Biochemist: The target is the putative septation protein SpoVG from Borrelia hermsii: MNITDVRIRRVDNKNPGSKLLAYVTVTFDDCLVLHNIRVIRGQKGVFIVMPNRRTKVGEYKDIVHPINQSFREILQSAIFKEYVKENPSSLELEIG

The starting antibody Fv, with heavy (HC) and light (LC) chains each numbered sequentially, is: VH: QVQLVQSGAEVKKPGSSVKVSCKASGGTSSKYVDSWVRQAPGQGLEYLGEVRSFIDFENYNKKFKGRVTITADKSTSTAYMELSSLRSEDTAVYYCARTWFSTSRPGKLSEYWGQGTMVTVSS VL: DVVMTQSPLSLPVTLGQPASISCRSSQSLLNSDGYTSLNWFQQRPGQSPRRLIYKVSNRDSGVPDRFSGSGSGTDFTLKISRVEAEDVGVYYCMQRVQSPSTFGQGTKLEIK

Co-folded model of the target and the binder:
Amino acid sequence: MNITDVRIRRVDNKNPGSKLLAYVTVTFDDCLVLHNIRVIRGQKGVFIVMPNRRTKVGEYKDIVHPINQSFREILQSAIFKEYVKENPSSLELEIG
Amino acid sequence: QVQLVQSGAEVKKPGSSVKVSCKASGGTSSKYVDSWVRQAPGQGLEYLGEVRSFIDFENYNKKFKGRVTITADKSTSTAYMELSSLRSEDTAVYYCARTWFSTSRPGKLSEYWGQGTMVTVSS
Amino acid sequence: DVVMTQSPLSLPVTLGQPASISCRSSQSLLNSDGYTSLNWFQQRPGQSPRRLIYKVSNRDSGVPDRFSGSGSGTDFTLKISRVEAEDVGVYYCMQRVQSPSTFGQGTKLEIK
Repeated sequence: MNITDVRIRRVDNKNPGSKLLAYVTVTFDDCLVLHNIRVIRGQKGVFIVMPNRRTKVGEYKDIVHPINQSFREILQSAIFKEYVKENPSSLELEIG
Repeated sequence: QVQLVQSGAEVKKPGSSVKVSCKASGGTSSKYVDSWVRQAPGQGLEYLGEVRSFIDFENYNKKFKGRVTITADKSTSTAYMELSSLRSEDTAVYYCARTWFSTSRPGKLSEYWGQGTMVTVSS
Repeated sequence: DVVMTQSPLSLPVTLGQPASISCRSSQSLLNSDGYTSLNWFQQRPGQSPRRLIYKVSNRDSGVPDRFSGSGSGTDFTLKISRVEAEDVGVYYCMQRVQSPSTFGQGTKLEIK
């Protein structure tokens, strides 16, 4: 299963307190598109959040997610490589 | 203790290439940036480019028009900078720098520099 | 390329007195992430550069608190509250917001 396209839509925030940095669309094997992956600034750095839905009891459940750590790392690296491309000199991006 | 040790001084002829190594010892994070900077005699600092091996990313100063290649060998913790088609104006001290992202203090960066490698280009 | 302009280029200072170095960028250094990656470096005579300050005002580990950075947008300042003999050297500002990263031309600090 190969990642064949990654598109970043940056959220233009003036408030550094905002956690949401970008929306991401990923295409697999040129045949499946996954929308609404998000890039989030957390306390320990920047990470990705898979598309999810809020349940009636207020929990968040992923609609789709990697089922093993190896593919999760491949997906995250592909997204972060594309994200850094627009700001290649920024060292403040704390990935992890 | 983190330490970056560069390869020794080189004297090169115009039109040739040079490859400078930079070996890091110490440090526990795999999330780092390898940067290269040069300083011509009596002049200021000039940025060459960087590699972020942990996400397979590289970026170069376009002034060098593809003459610079920065690579890294994770197994030996060694970064390399190769400059091709050397000219007399490429005579400079070449520095490597490594910047680590802290896992214990968000937003904190640690940065260490090599001792520099003198490259002299003369006919 | 973003041009970084330092002032003064030469700064003779009496021991124990304050020093101030200005750095101005040709365009705003506010990143789309809300950060400003403006760094300050010290190069002592015969030594490699050393980062003092990152993200405008954050001191690197082991940097004395007499060094402070401030500024925003296009105007930035490095201050040394009380200059010591070990502070002799050349100081550079650098931006890491837009590729390629660029340095100011340097400020030579000397004890008079």

Structural biologist: Every structure and effect on binding here is computed rather than measured.

Biochemist: What happens with HC F57W/L109V and LC S37Y?

Structural biologist: This variant is predicted to impair binding. In the starting design, HC F57 rests against target K81, V84 and K85, HC L109 meets target L91, and LC S37 grazes target E92. The variant cannot be placed reliably, so its contacts offer no explanation.

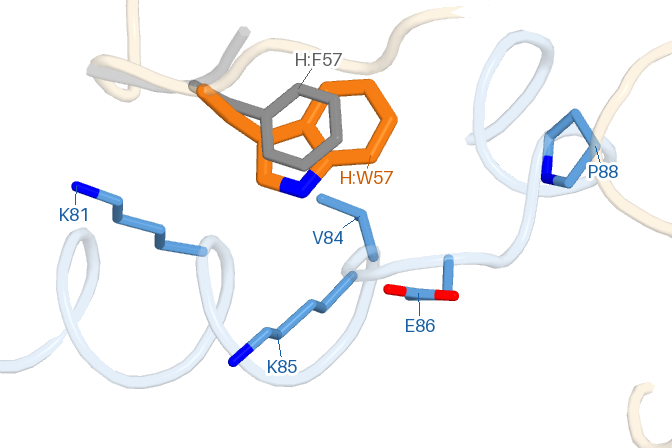
HC F57W beside target K81, V84 and K85, with the old side chain gray, the new one orange and target residues blue. Only one of the repeated predictions is pictured each time, with dashes for its possible hydrogen bonds; some don't hold up in repeat predictions, and the text doesn't count them.

Biochemist: And HC T99M with LC S37K/S99N?

Structural biologist: These are also predicted to impair binding. The original residues only brush target L91, E92 and P88, respectively. All three replacements are larger, so crowding is possible, but there is no dependable pose to confirm it.

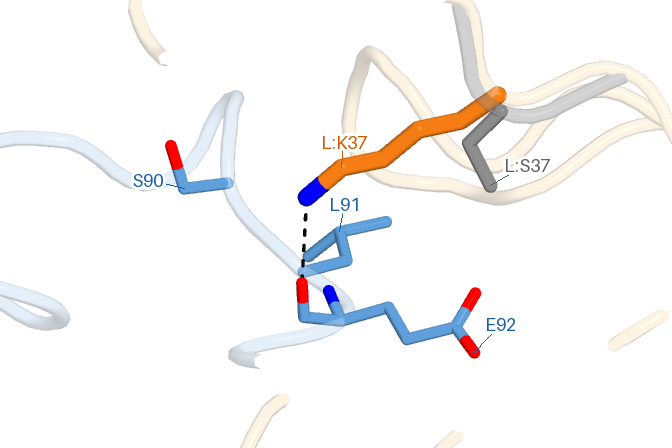
LC S37K near target S90, L91 and E92, with the old binder overlaid on the new pose.

Biochemist: What about HC V33I/F57Y with LC D33E?

Structural biologist: That set is predicted to improve binding and becomes the parent for subsequent variants. LC D33 hydrogen-bonds through its backbone to target R41, whereas the longer glutamate reaches target L21, Y83 and S90, hydrogen-bonding to the latter two. HC I33 loses valine's contact with target L91, and HC Y57 keeps target V84 and K85 but not K81. Glutamate's reach may explain the gain, though it is never tested alone.

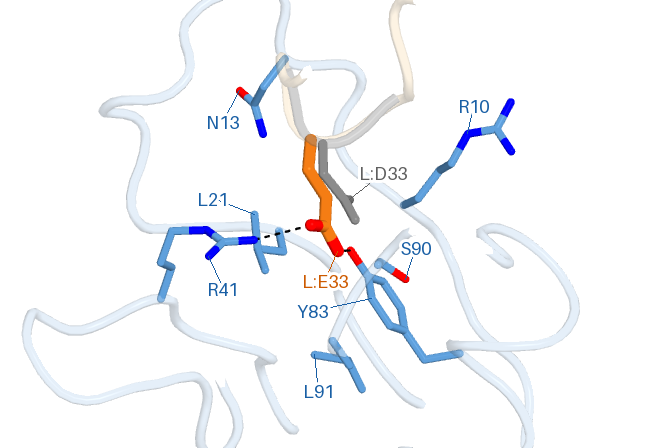
LC D33E among target L21, R41, Y83 and S90.

Biochemist: What does HC D56E do?

Structural biologist: Predicted binding is essentially unchanged, so aspartate stays. Its salt bridge and backbone hydrogen bond to target K81 give way to a glancing contact. New contacts elsewhere, including HC Y57 against that same lysine, may compensate.

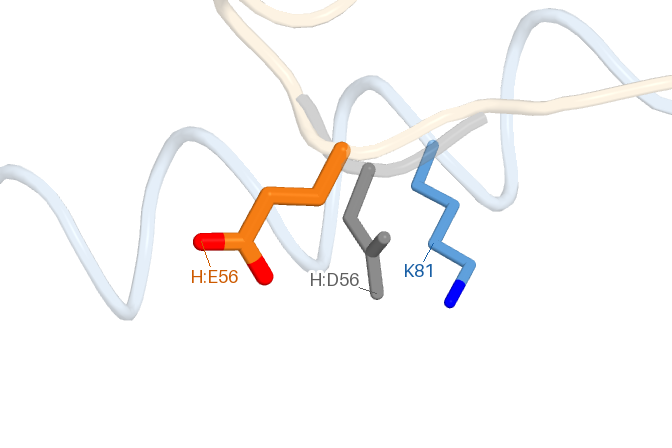
HC D56E beside target K81.

Biochemist: How about HC I55D with LC G34Q/K55Y?

Structural biologist: They are predicted to impair binding greatly. In the parent, HC I55 lies against target S77 and F80, LC G34 pairs backbones with target N13, and LC K55 has no stable partner. A carboxylate could suit that partly hydrophobic helix surface poorly, but the variant's placement is too uncertain to assign blame.

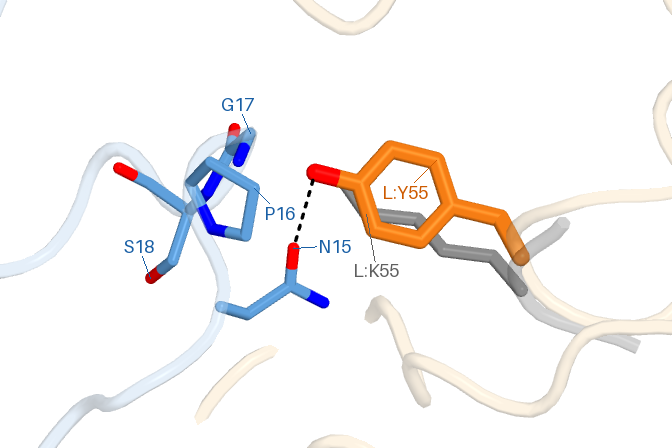
LC K55Y near target N15, P16, G17 and S18, with the old binder overlaid on the new pose.

Biochemist: And LC S32N alone?

Structural biologist: It is predicted to improve binding greatly and is carried forward. Serine hydrogen-bonds to target N13 and N87; asparagine keeps a backbone hydrogen bond to N13 and leans against target R10. The pose shifts, adding hydrogen bonds from the HC G107 backbone to target E92 and from LC Y35 to the target S89 backbone. The benefit may therefore come from reseating the whole antibody.

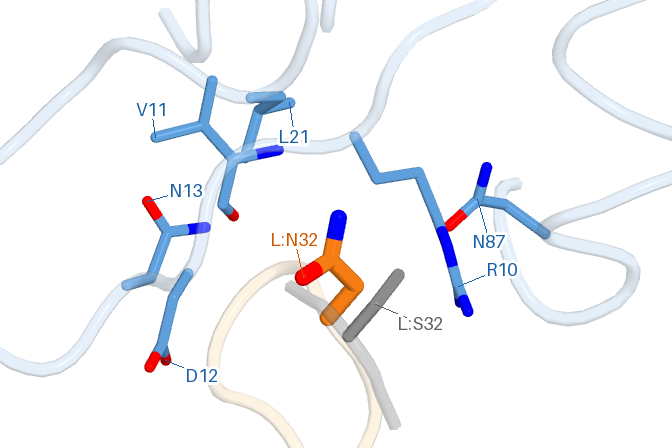
LC S32N near target R10, N13 and N87.

Biochemist: What comes of HC F101I/S104T with LC R96Y?

Structural biologist: Binding is predicted to stay about the same, and the parent is kept. HC I101 retains target E92 and adds L91, while HC 104 makes no lasting contact either way. LC Y96 keeps target L91 and trades arginine's backbone hydrogen bond with target S89 for packing, possibly an even exchange.

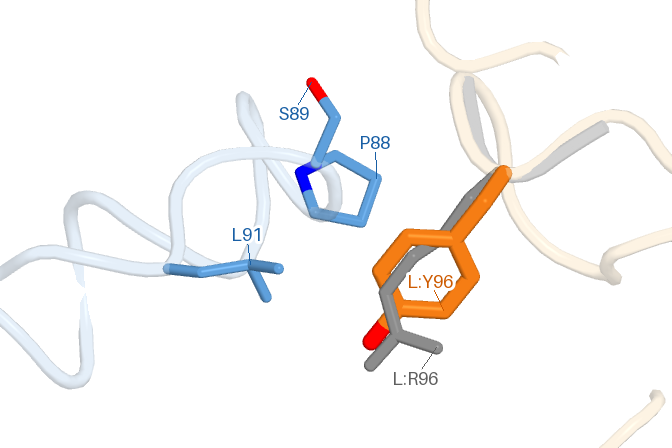
LC R96Y beside target P88, S89 and L91.

Biochemist: And HC F54Q/T103Q/P106L?

Structural biologist: This combination is predicted to impair binding severely. HC F54 covers target L93 and I95; glutamine keeps I95 and hydrogen-bonds to its backbone, but loses L93. HC L106 gives up proline's contact with target K44, HC Q103 newly engages target E94, and the pose moves. The added polar contacts apparently cannot offset what is lost.

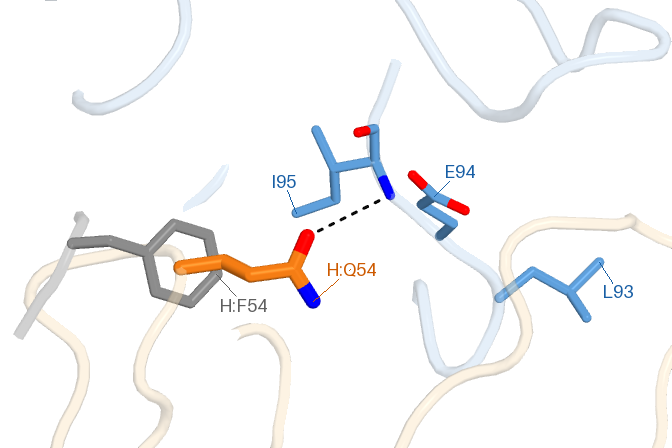
HC F54Q near target L93, E94 and I95.

Biochemist: What about HC W100V/F101I with LC R96Y?

Structural biologist: No real change in binding is predicted, so the parent stands. Neither residue at HC 100 holds the target, HC I101 still meets target E92, and LC Y96 again lies against target S89 and L91. The two heavy-chain aromatics seem dispensable in this setting.

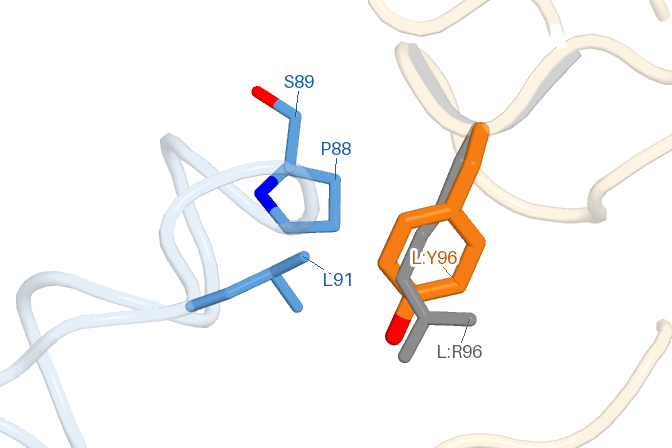
LC R96Y with target P88, S89 and L91.

Biochemist: What does HC T103Q do by itself?

Structural biologist: It is predicted to impair binding sharply. Neither residue contacts the target consistently, so direct contacts don't explain it. Elsewhere, HC G107 and R52 lose hydrogen bonds to target E92 and S90, respectively. Perhaps the branched threonine supports the shape of CDR-H3, which could also matter in the earlier variant containing this replacement.

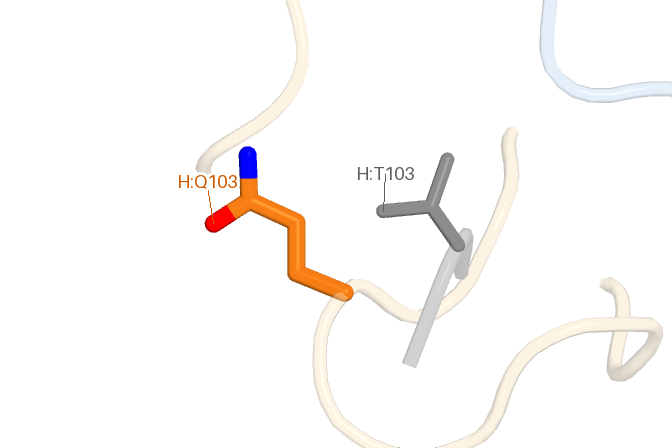
HC T103Q, with the old binder overlaid on the new pose and no target residue close enough to draw.

Biochemist: And HC Y57F/F101W with LC N32S?

Structural biologist: Together they are predicted to impair binding greatly. HC F57 adds contacts with target K81 and S89, HC W101 meets target L93 and E94 instead of E92, and LC S32 lacks the contact with target R10. The pose shifts, and HC R52 loses target V84, P88 and S90 while finding other partners. Reverting to serine is a likely contributor, given its earlier solo comparison with asparagine.

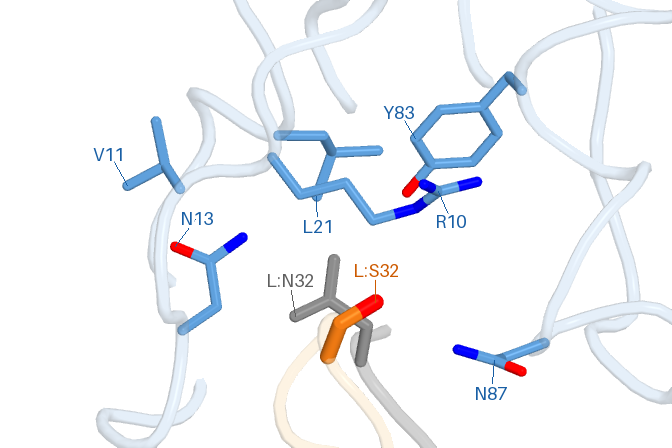
LC N32S near target R10, N13 and N87.

Biochemist: How do HC K31I/G107A and LC N32Q fare?

Structural biologist: They too are predicted to impair binding strongly. In the parent, HC K31 skims target L93 and I95, the HC G107 backbone bonds to target E92, and LC N32 meets target R10 and N13. Alanine might restrict the loop, or glutamine might be too long, but no trustworthy pose emerges to tell us.

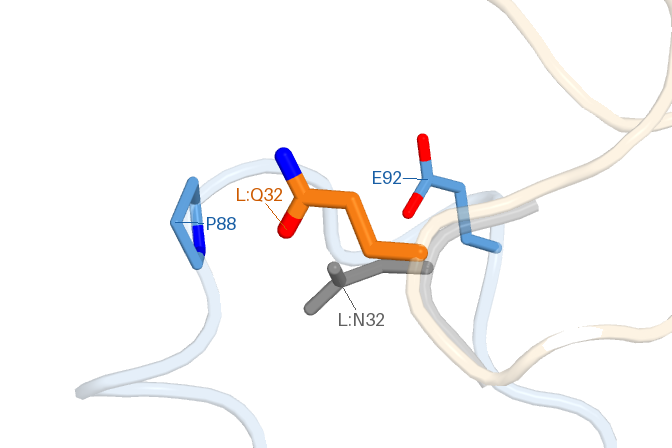
LC N32Q near target P88 and E92, with the old binder overlaid on the new pose.

Biochemist: What about HC S30T with LC R96Y/V97I?

Structural biologist: This variant is predicted to improve binding and becomes the parent. LC Y96 again substitutes packing for the backbone bond to target S89 and keeps L91. LC I97, like valine, only brushes target P88 and S89, and HC 30 remains without a steady partner. The contacts don't explain the gain, especially as both earlier variants with this tyrosine are neutral.

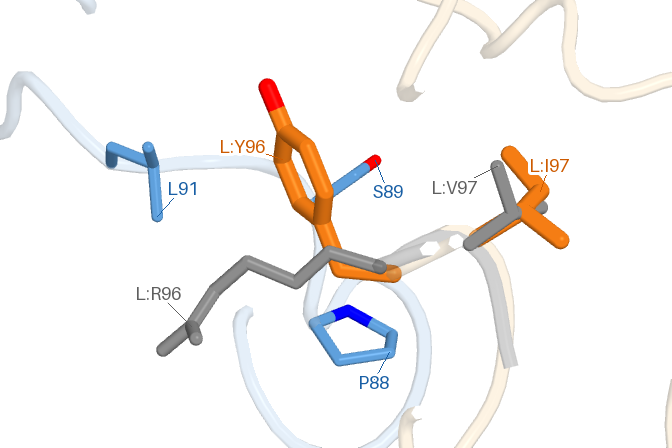
LC R96Y/V97I beside target P88, S89 and L91.

Biochemist: And HC F101I alone on this parent?

Structural biologist: Predicted binding holds about level, so it is not adopted. Phenylalanine sits against target L91 and E92, which the smaller isoleucine scarcely reaches. Hydrogen bonds are both gained and lost elsewhere, and the ring appears unnecessary.

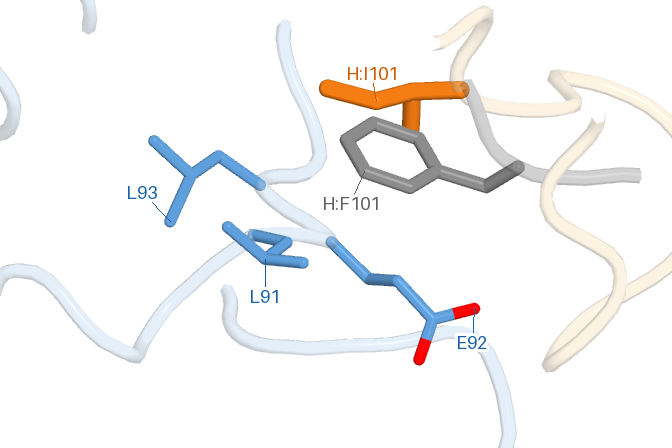
HC F101I near target L91, E92 and L93.

Biochemist: What happens with HC W100V/F101I and LC Y35D?

Structural biologist: They are predicted to improve binding slightly, and all three are kept. LC D35 exchanges tyrosine's hydrogen bond to the target S89 backbone for a salt bridge with target R41, which LC E33 now also pairs with. HC V100 has no lasting contact, and HC I101 keeps target E92 but not L91. Charge pairing plausibly helps, tempered by repulsion between the new aspartate and target E92, though no variant isolates it.

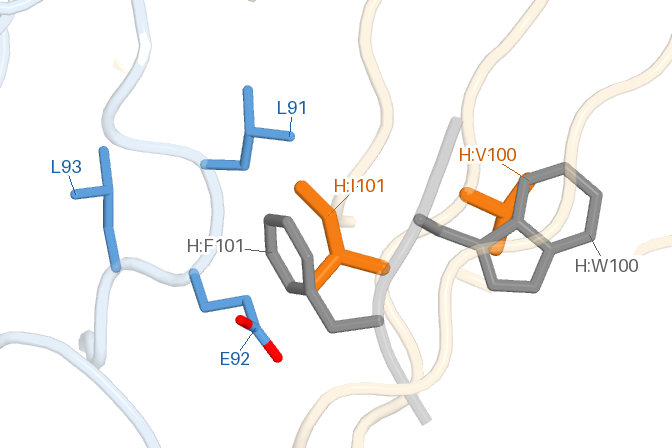
HC W100V/F101I near target L91, E92 and L93.

Biochemist: And HC Y57Q with LC S37H/Y96L?

Structural biologist: That variant is predicted to impair binding greatly and is dropped. HC Q57 keeps target V84 but loses K85, and neighbouring HC D56 loses its bonds to target K81. LC H37 gains a hydrogen bond to the target S89 backbone, while LC L96 keeps tyrosine's partners. Removing the aromatic ring from the target helix may be the cost, but either light-chain replacement could contribute.

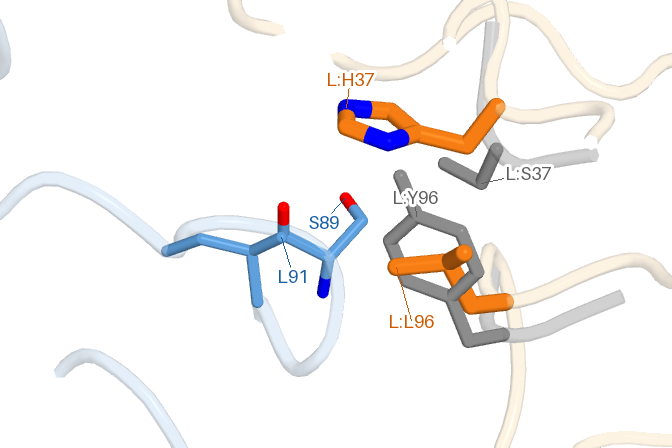
LC S37H/Y96L beside target S89 and L91.

Biochemist: Which design is best overall?

Structural biologist: The one carrying HC S30T/V33I/F57Y/W100V/F101I and LC S32N/D33E/Y35D/R96Y/V97I. Its interface is confidently modelled, and these replacements are predicted to improve binding greatly over the start: VH: QVQLVQSGAEVKKPGSSVKVSCKASGGTSTKYIDSWVRQAPGQGLEYLGEVRSFIDYENYNKKFKGRVTITADKSTSTAYMELSSLRSEDTAVYYCARTVISTSRPGKLSEYWGQGTMVTVSS VL: DVVMTQSPLSLPVTLGQPASISCRSSQSLLNNEGDTSLNWFQQRPGQSPRRLIYKVSNRDSGVPDRFSGSGSGTDFTLKISRVEAEDVGVYYCMQYIQSPSTFGQGTKLEIK

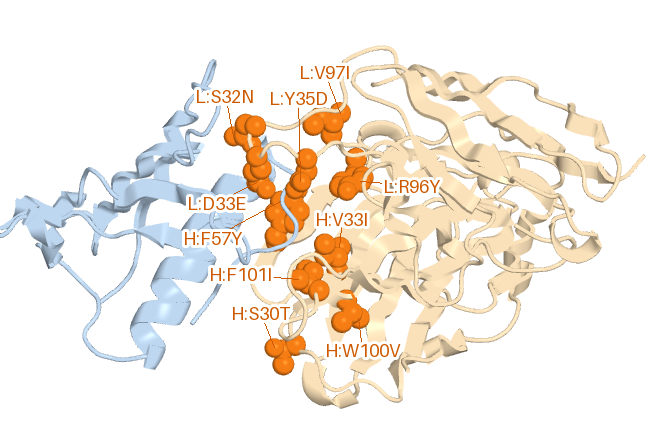
The final complex, with the target pale blue, the binder pale orange and side chains that differ from the start as orange spheres.

Biochemist: So what does this target want from a binder?

Structural biologist: In CDR-L1, the predictions favor asparagine at LC 32, the clearest single gain. They also favor a glutamate at LC 33 reaching target Y83 and S90 and, more tentatively, an aspartate at LC 35, both pairing with target R41.

Along the target helix, they favor hydrophobic HC I55 against F80, an acidic HC 56 near K81, and an aromatic HC 57 over V84 and K85. The target's following loop takes hydrogen bonds from HC R52 and the HC G107 backbone, while HC F54 covers its L93 and I95 and LC Y96 its S89 and L91. HC 100 and 101 tolerate smaller hydrophobic residues.

The predictions argue against glutamine at HC 103, even though threonine there has no steady target contact. Polar replacements for HC F54, I55 or Y57 and bulkier residues at LC 37 also look best avoided, although that evidence comes only from combined replacements.